Reading the interface between a nanobody and CutA

The surface this nanobody covers on CutA, a bacterial divalent-cation tolerance protein, takes in stretches of helix, the side of a beta sheet and a loop that runs between them. It offers a mix of aromatic rings, charged side chains and exposed backbone.

The target sequence is: MTDKVVVFVTCGSASEAGRIARALVEERLAACVSISSSIRSVYRWGGKLCDDREVLLVIKTSRDLFDRVRRAVERMHSYQVPEVICLPVIDGAPNYLNWLAGELGGAAGPVTAPRKPRAGSTRRKK

The starting nanobody is: EVQLVESGGGLVQAGGSLRLFCAASGFTVSTYTMAWLRQAPGKRREWVALINKYGYTDYADSVKDRFTISRDNAKNTVSLQMNSLKPEDTAIYFCARIEFKPHYLWGQGTQVTVSS

Folding the sequences together gives this model.
């Protein structure tokens, strides 16, 4: 059982998503934030069916950091009620989870260069 | 009886400055994300600046470092200081309250015309 979680956040624009993602990683509140291309969100509001274009953030972090992630997102978000939901990671590749844990927390300086490890790094093809 | 009323628009020469005001009634501006958007002739309405209920501000790249959004909670107003104005800033400027997701409550707009 890992303590890692994925947090989903939707944003109204790619530029908003990018600013939030960068802030979370720089503050070491997230190890990685994946930013989608445009998605459609279908929902009801004010008695009407709505169909909007949005951008999805997939935030990789730990359960104990969730409240800090949520507060940071809420502080930067344009929406009155931002979508911020937390899902547990039930299992993951051990080397990836170890990397994720190492990038979280602490008082780190600006991220200027990767750490020296070679063996723990996994690069996605394409 | 929620209303947003913009003011402060007008004609200005390129390089000049204007300050827009948005007076809100029927709600408290500090409890919402408030925004300025603009619409140039023949173009879609585009986002310009926002200030959320926590005081976080953000700007479109085209106006960053030239425009400043601010809020006066005592007067229940939002303002947009526009410096170094360019002809491409010519538009109707709208104050908006952001609702749930990207739904907006709009004011009537104020015209800004920047002459070259």
């Amino acid at each position: 059982m890992t303590d890692k979680v994925v947090v989903f956040v939707t944003c109204g624009s790619a530029s908003e998503a990018g600013r939030i993602a960068r802030a979370l990683v720089e503050e070491r509140l997230a190890a990685c934030v994946s930013i989608s291309s445009s998605i459609r969100s279908v929902y009801r509001w004010g008695g009407k069916l709505c169909d909007d274009r949005e951008v999805l953030l997939v935030i990789k972090t730990s359960r104990d950091l969730f409240d800090r992630v949520r507060r940071a997102v809420e502080r930067m978000h344009s929406y009155q009620v931002p979508e911020v939901i937390c899902l547990p990671v039930i299992d993951g590749a051990p080397n990836y989870l170890n990397w994720l844990a190492g990038e979280l927390g602490g008082a780190a300086g600006p991220v200027t260069a990767p750490r020296k490890p070679r063996a723990g790094s996994t690069r996605r093809k394409k | 009886e929620v209303q947003l009323v913009e003011s402060g628009g007008g004609l200005v020469q390129a390089g000049g400055s204007l300050r827009l005001f948005c007076a809100a009634s029927g709600f408290t501006v500090s409890t919402y994300t408030m925004a300025w958007l603009r619409q140039a002739p023949g173009k879609r309405r585009e986002w310009v600046a926002l200030i959320n209920k926590y005081g976080y501000t953000d700007y479109a790249d085209s106006v960053k470092d030239r425009f400043t959004i601010s809020r006066d909670n005592a007067k229940n107003t939002v303002s947009l200081q526009m410096n170094s104005l360019k002809p491409e800033d010519t538009a109707i400027y709208f104050c908006a309250r952001i609702e749930f997701k990207p739904h907006y409550l709009w004011g009537q707009g104020t015209q800004v015309t920047v002459s070259s």

All structures here are computed, and so is every verdict on whether an edit strengthens, weakens or maintains binding; nothing is measured. Residues are numbered sequentially along each chain, with no antibody scheme. Each variant is compared with the template, the best design up to that point. Edits are always to the nanobody, mostly in its binding loops, CDR1, CDR2 and CDR3.

1. Problem: Relative to the template, is F100I a tighter or a looser binder? Solution: Looser, by prediction. In CDR3, F100 rests against the target's Y43, W45 and V81, whereas the isoleucine variant has no reliable modelled pose. Isoleucine is hydrophobic too, so this aromatic patch probably favors the broad, flat face of a ring.

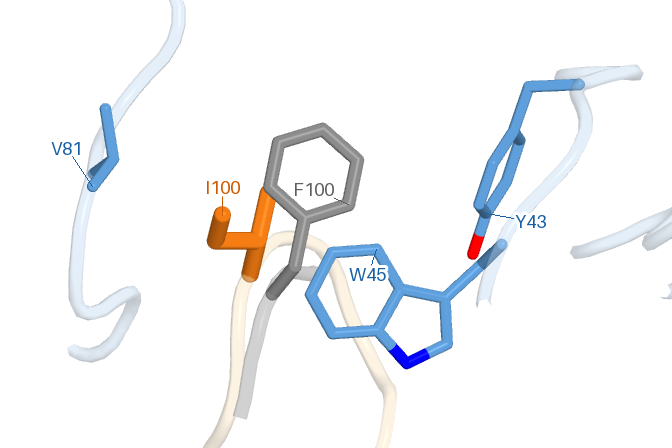
F100I beside the target's Y43, W45 and V81, with the old side chain gray, the new one orange and target residues blue. Each close-up shows one of several predicted models, with close polar atoms joined by dashes; some don't hold up in repeat predictions, and the text doesn't count them.

2. Problem: Is Y32V a gain-of-affinity edit? Solution: No, predicted affinity falls. Y32 in CDR1 lies against the target's loop residue Q80. With valine, the complex cannot be modelled with confidence. A short, branched side chain may be unable to cover the glutamine as a ring does.

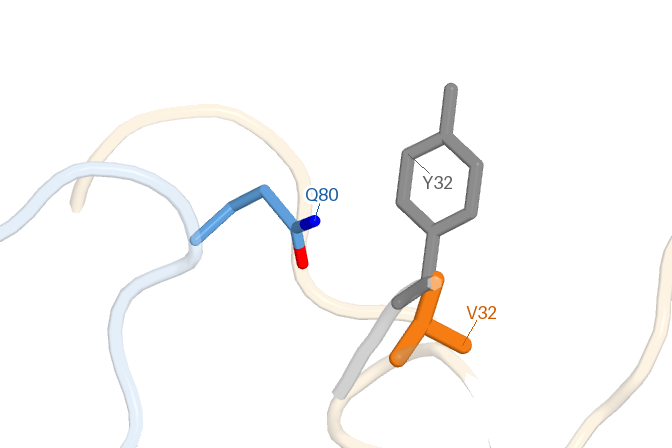
Y32V next to the target's Q80.

3. Problem: Will the target be bound less tightly after D58N? Solution: Yes, much less tightly, according to the prediction. D58 in CDR2 leans on the target's helical R19 and forms a salt bridge with it. Asparagine keeps the shape and removes the charge, but with no dependable pose to inspect, this variant cannot show that charge is the cause.

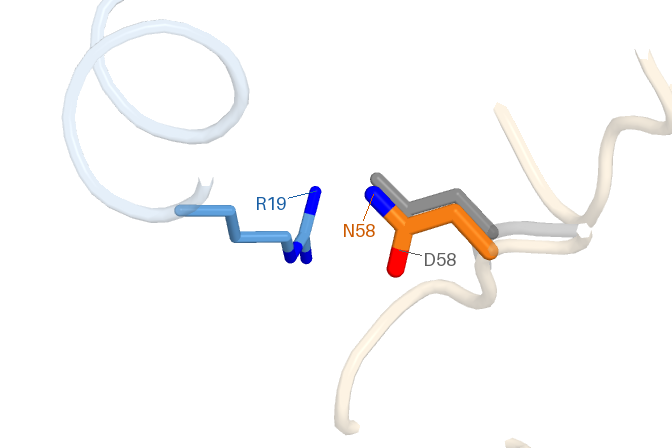
D58N next to the target's R19.

4. Problem: Does Y32W damage the interface? Solution: No, binding is predicted to hold. Tryptophan sits against the target's Q80 as tyrosine does, although the nanobody's H103 loses touch with the target's C50. A different ring seems to serve equally well here, and the template keeps Y32.

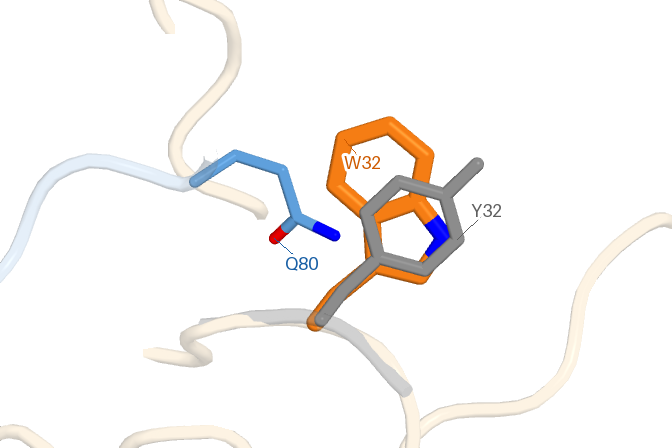
Y32W next to the target's Q80.

5. Problem: Does N52T make the association less stable? Solution: No, computed stability is about the same. The nanobody's N52, in CDR2, hydrogen-bonds to the target backbone at R75 and H77. Threonine keeps only the R75 bond, while the nanobody's E99 gains a backbone-to-backbone bond with the target's Q80. A small hydroxyl side chain appears adequate, but the edit is not carried forward.

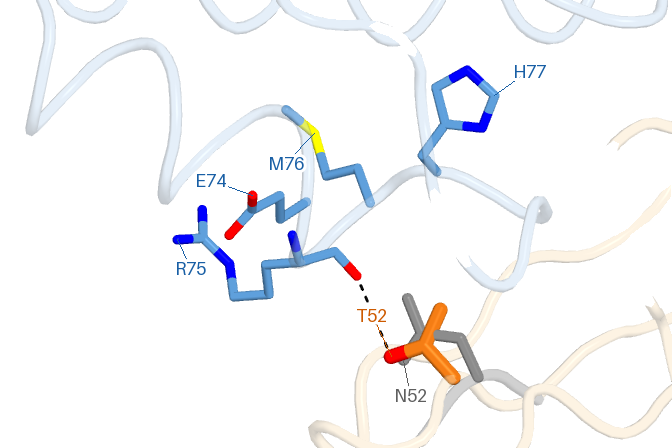
N52T beside target residues E74, R75, M76 and H77.

6. Problem: Can I order Y56V without worrying about losing binding? Solution: Yes, predicted binding holds steady. Y56 in CDR2 rests on the target's M76, while valine only grazes R19, R75 and M76. The nanobody's D58 also picks up a hydrogen bond to the target's S15. The ring looks dispensable, though with nothing gained overall the template stays as it is.

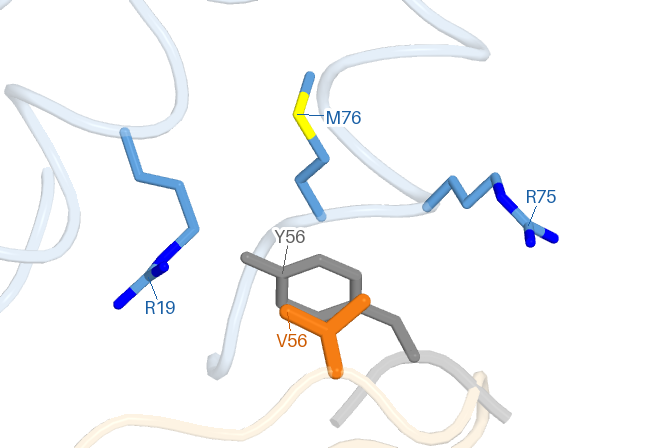
Y56V near the target's R19, R75 and M76.

7. Problem: Does N52V bind more tightly or more loosely than the template? Solution: More loosely, the prediction says, and its pose is uncertain. Valine's side chain cannot make the hydrogen bonds that asparagine makes to the target backbone at R75 and H77. Since threonine has nearly the same shape and is tolerated, the missing polar group is the likely reason.

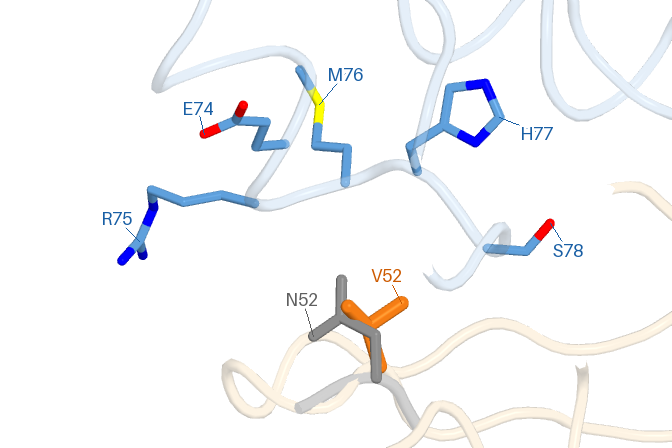
N52V beside the target stretch from E74 to S78.

8. Problem: Does Y54D bring a gain in affinity? Solution: No, computed affinity drops sharply. The nanobody's Y54, in CDR2, lies across the target's helical E74 and R75, and the aspartate variant yields no trustworthy pose. The edit removes a broad packing surface and may put a negative charge near E74. Either could contribute.

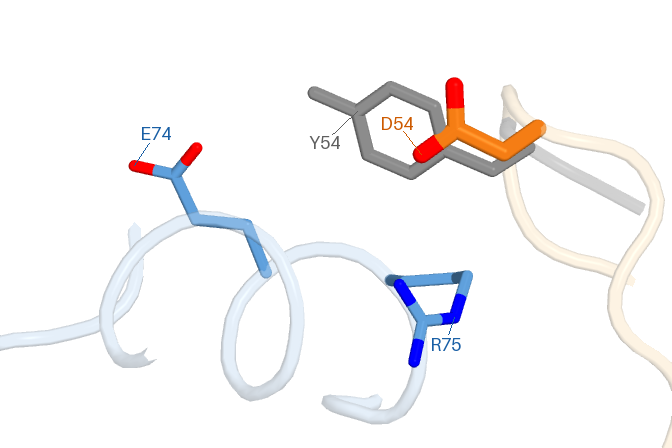
Y54D beside the target's E74 and R75.

9. Problem: Will Y32Q loosen the hold on the target? Solution: Yes, binding is predicted to weaken. Tyrosine's contact with the target's Q80 gives way to a complex that cannot be placed reliably. Glutamine is longer and more polar than valine, yet both fall short where tryptophan holds, which points to a need for an aromatic ring.

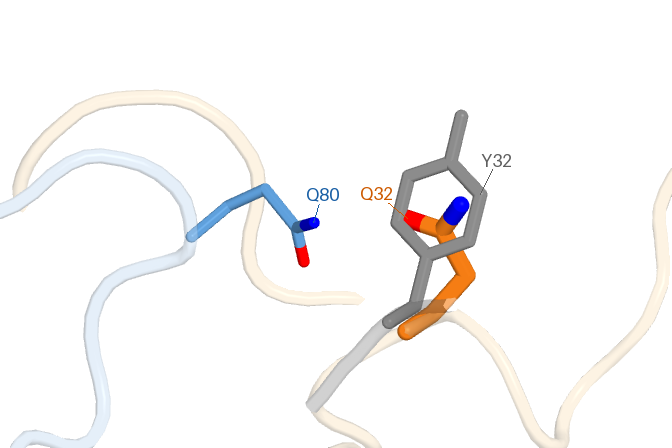
Y32Q next to the target's Q80.

10. Problem: Does N52D harm the interface? Solution: Yes, predicted binding suffers badly, and no convincing pose emerges. Asparagine can donate hydrogen bonds to the target backbone at R75 and H77, but charged aspartate can only accept them. Backbone carbonyls at the end of a helix would be poor neighbours for that charge. Together, the variants here suggest a neutral donor.

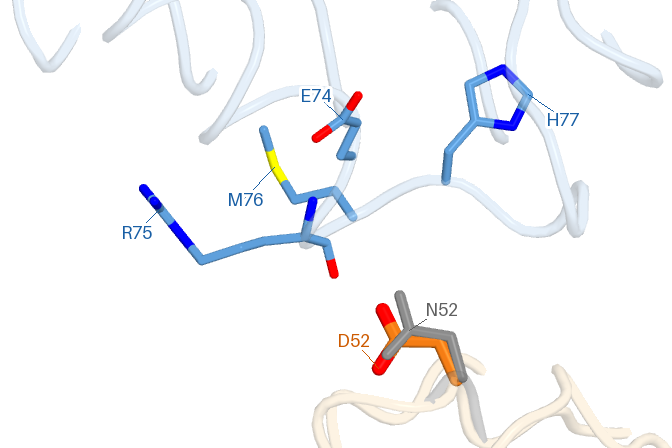
N52D, laid onto the earlier design's pose, beside the target's E74, R75, M76 and H77.

11. Problem: Is the association less stable with P102K? Solution: No, it is computed to be more stable. P102 in CDR3 sits against the target's D52 and Y79. Lysine keeps those contacts, reaches the target's G12 and hydrogen-bonds to the backbone of R53. Its length and amine group plausibly explain the gain, and a positive charge may suit this acidic neighbourhood. P102K enters the template.

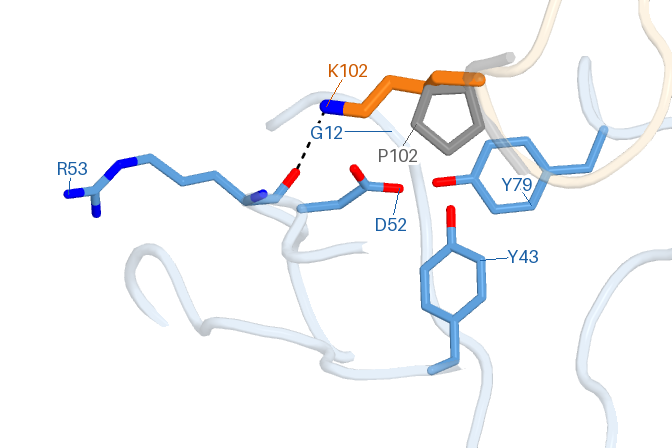
P102K among the target's G12, Y43, D52, R53 and Y79.

12. Problem: Can I order L50F without fear of losing binding? Solution: Yes, predicted binding improves. The nanobody's L50, at the start of CDR2, touches the target's S78. Phenylalanine covers H77 as well, so the larger ring probably fits this loop more fully. The template now carries L50F+P102K.

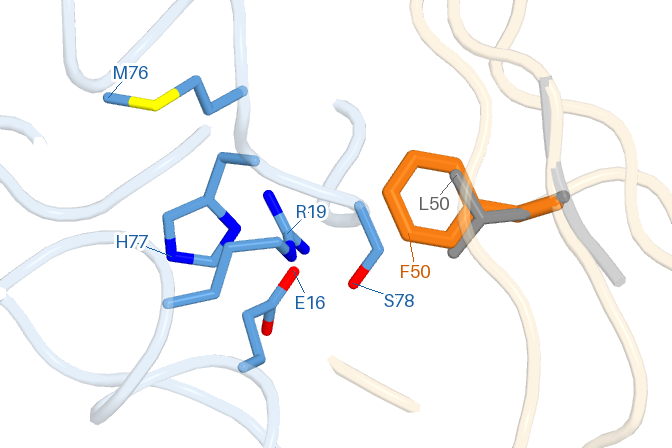
L50F near the target's E16, R19, M76, H77 and S78.

13. Problem: Is Y54F a tighter or a looser binder than the template? Solution: Neither; predicted affinity is about equal. Phenylalanine lies across the target's E74 and R75 just as tyrosine does. Set beside the aspartate result, this suggests that the ring matters and its hydroxyl adds little. The template keeps Y54.

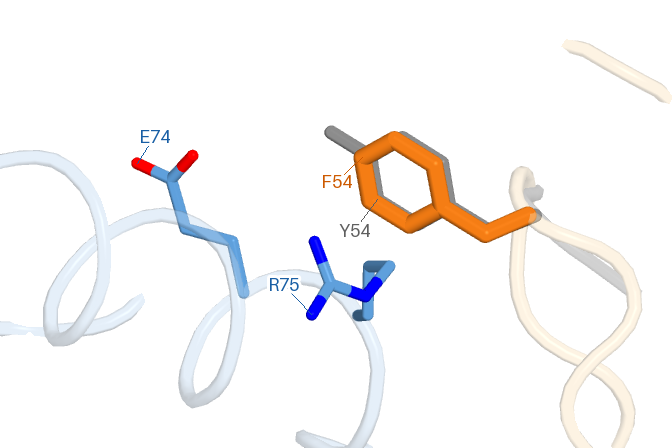
Y54F beside the target's E74 and R75.

14. Problem: Is K101Q an affinity-raising edit? Solution: No, it lowers computed affinity. K101 in CDR3 lies along the target's Y43 and Y79 and forms salt bridges with its E54 and E83. Glutamine keeps the packing but loses the charge pairing, and a new bond from the nanobody's K102 to the target's G12 backbone does not make up the difference. The positive charge very likely matters.

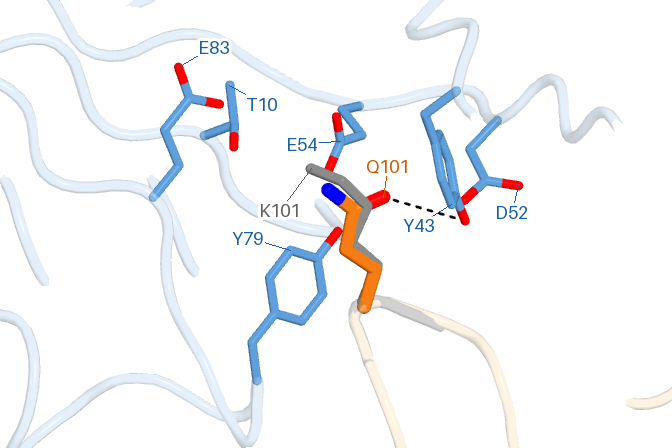
K101Q among the target's T10, Y43, D52, E54, Y79 and E83.

15. Problem: Will the target be held less tightly after D58A? Solution: No, about as tightly, by prediction. Alanine still touches the target's R19, but the salt bridge goes, as does a contact that the nanobody's Y56 makes with R19 in this template. The bridge therefore looks optional. The contacts do not explain why asparagine fares so much worse, albeit on an earlier template. D58 stays.

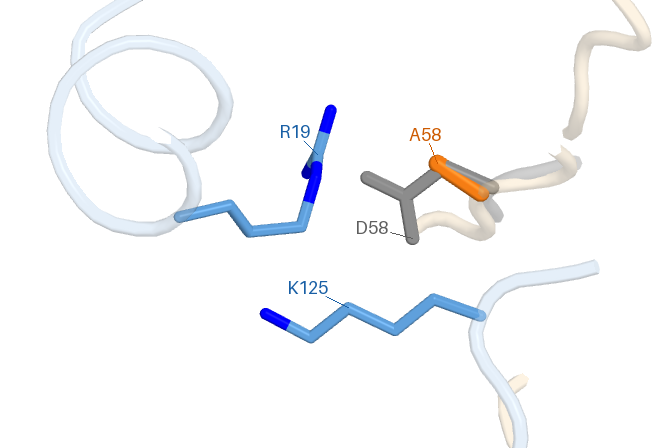
D58A with the target's R19 and K125.

16. Problem: Does I98G damage the interface? Solution: No, it is predicted to benefit binding. I98 in CDR3 only brushes the target's S78, Y79 and Q80, and glycine brushes just Q80. The nanobody's K102 gains a hydrogen bond to the target's G12 backbone but leaves Y79, and its H103 leaves the target's C50. These shifts do not clearly explain the gain; glycine may let CDR3 settle more comfortably. The template becomes L50F+I98G+P102K.

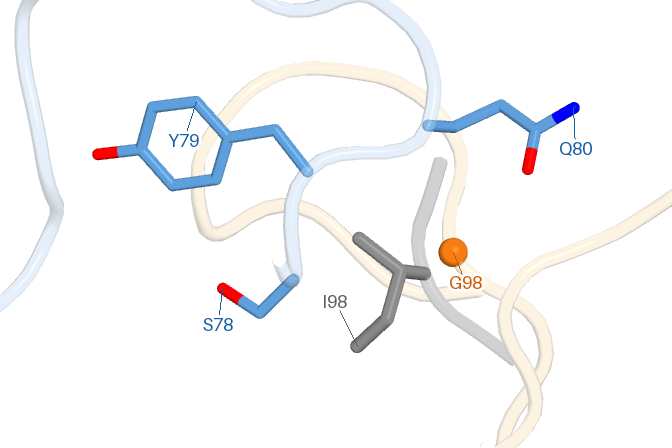
I98G near the target's S78, Y79 and Q80.

17. Problem: Does F50K destabilize the association? Solution: Yes, computed stability falls. Lysine touches the target's S78 and hydrogen-bonds to it, but gives up phenylalanine's contact with H77. The nanobody's Y56 also slips off the target's R19, and its D58 comes close to the like-charged E16 of the target. As with leucine, covering S78 without H77 seems to be worth less.

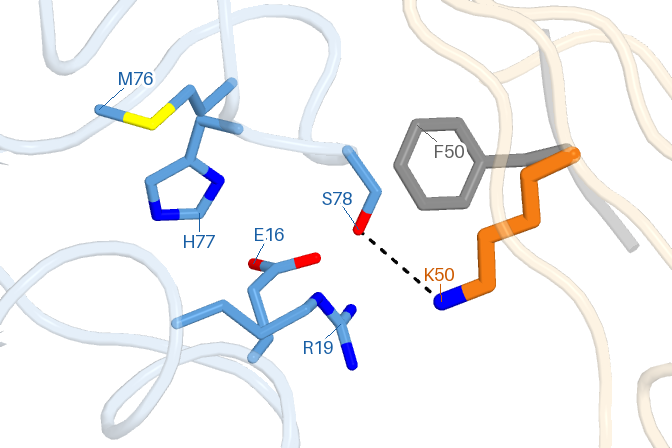
F50K near the target's E16, R19, M76, H77 and S78.

18. Problem: Can I order Y56F and expect to keep binding? Solution: Yes, predicted binding is about unchanged. In this template, Y56 rests on the target's R19 and M76 and hydrogen-bonds to R19. Phenylalanine keeps the packing without the bond. Like valine earlier, it suggests a forgiving position, and the template keeps tyrosine.

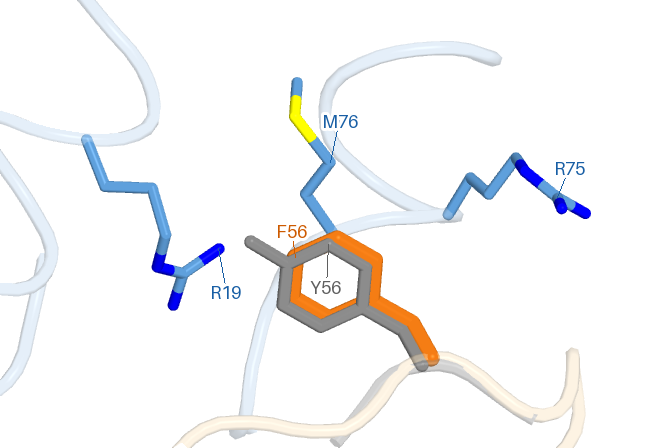
Y56F near the target's R19, R75 and M76.

The best design overall is L50F+I98G+P102K, which has a confidently modelled interface and is predicted to bind far better than the starting nanobody.

Its sequence is: EVQLVESGGGLVQAGGSLRLFCAASGFTVSTYTMAWLRQAPGKRREWVAFINKYGYTDYADSVKDRFTISRDNAKNTVSLQMNSLKPEDTAIYFCARGEFKKHYLWGQGTQVTVSS

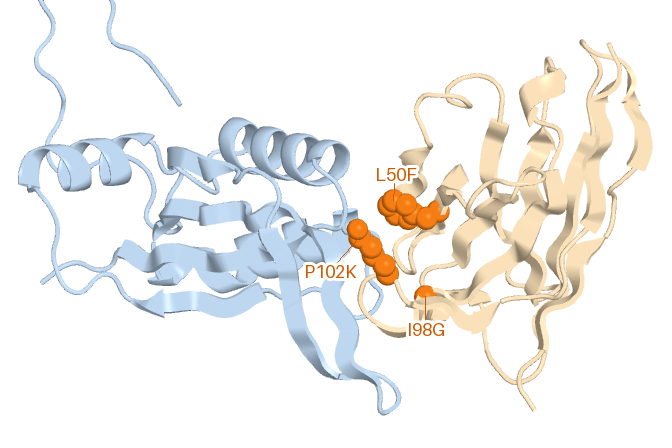
The final complex, with the target pale blue, the nanobody pale orange and the side chains that differ from the start as orange spheres.

So what does CutA want from a binder? The predictions favor aromatic rings at four nanobody positions: 32 against the target's Q80, 50 over H77 and S78, 54 across E74 and R75, and 100 on Y43, W45 and V81. In CDR3 they favor a positive charge at 101 facing the target's E54 and E83, a lysine at 102 reaching the backbone of G12 and R53, and glycine over isoleucine at 98.

Nanobody position 52 does best with a neutral hydrogen-bond donor, asparagine or threonine, for the target backbone around R75. The nanobody's T31 and T33 also bond to the target's loop, and its H103 to the target's Y43, but these are untested. Position 56 is tolerant, and 58 accepts alanine despite losing its salt bridge.

The predictions argue against trading the key rings for non-aromatic side chains, removing the charge at 101, or placing valine at 52. They weigh most heavily against aspartate at 52 or 54 and asparagine at 58.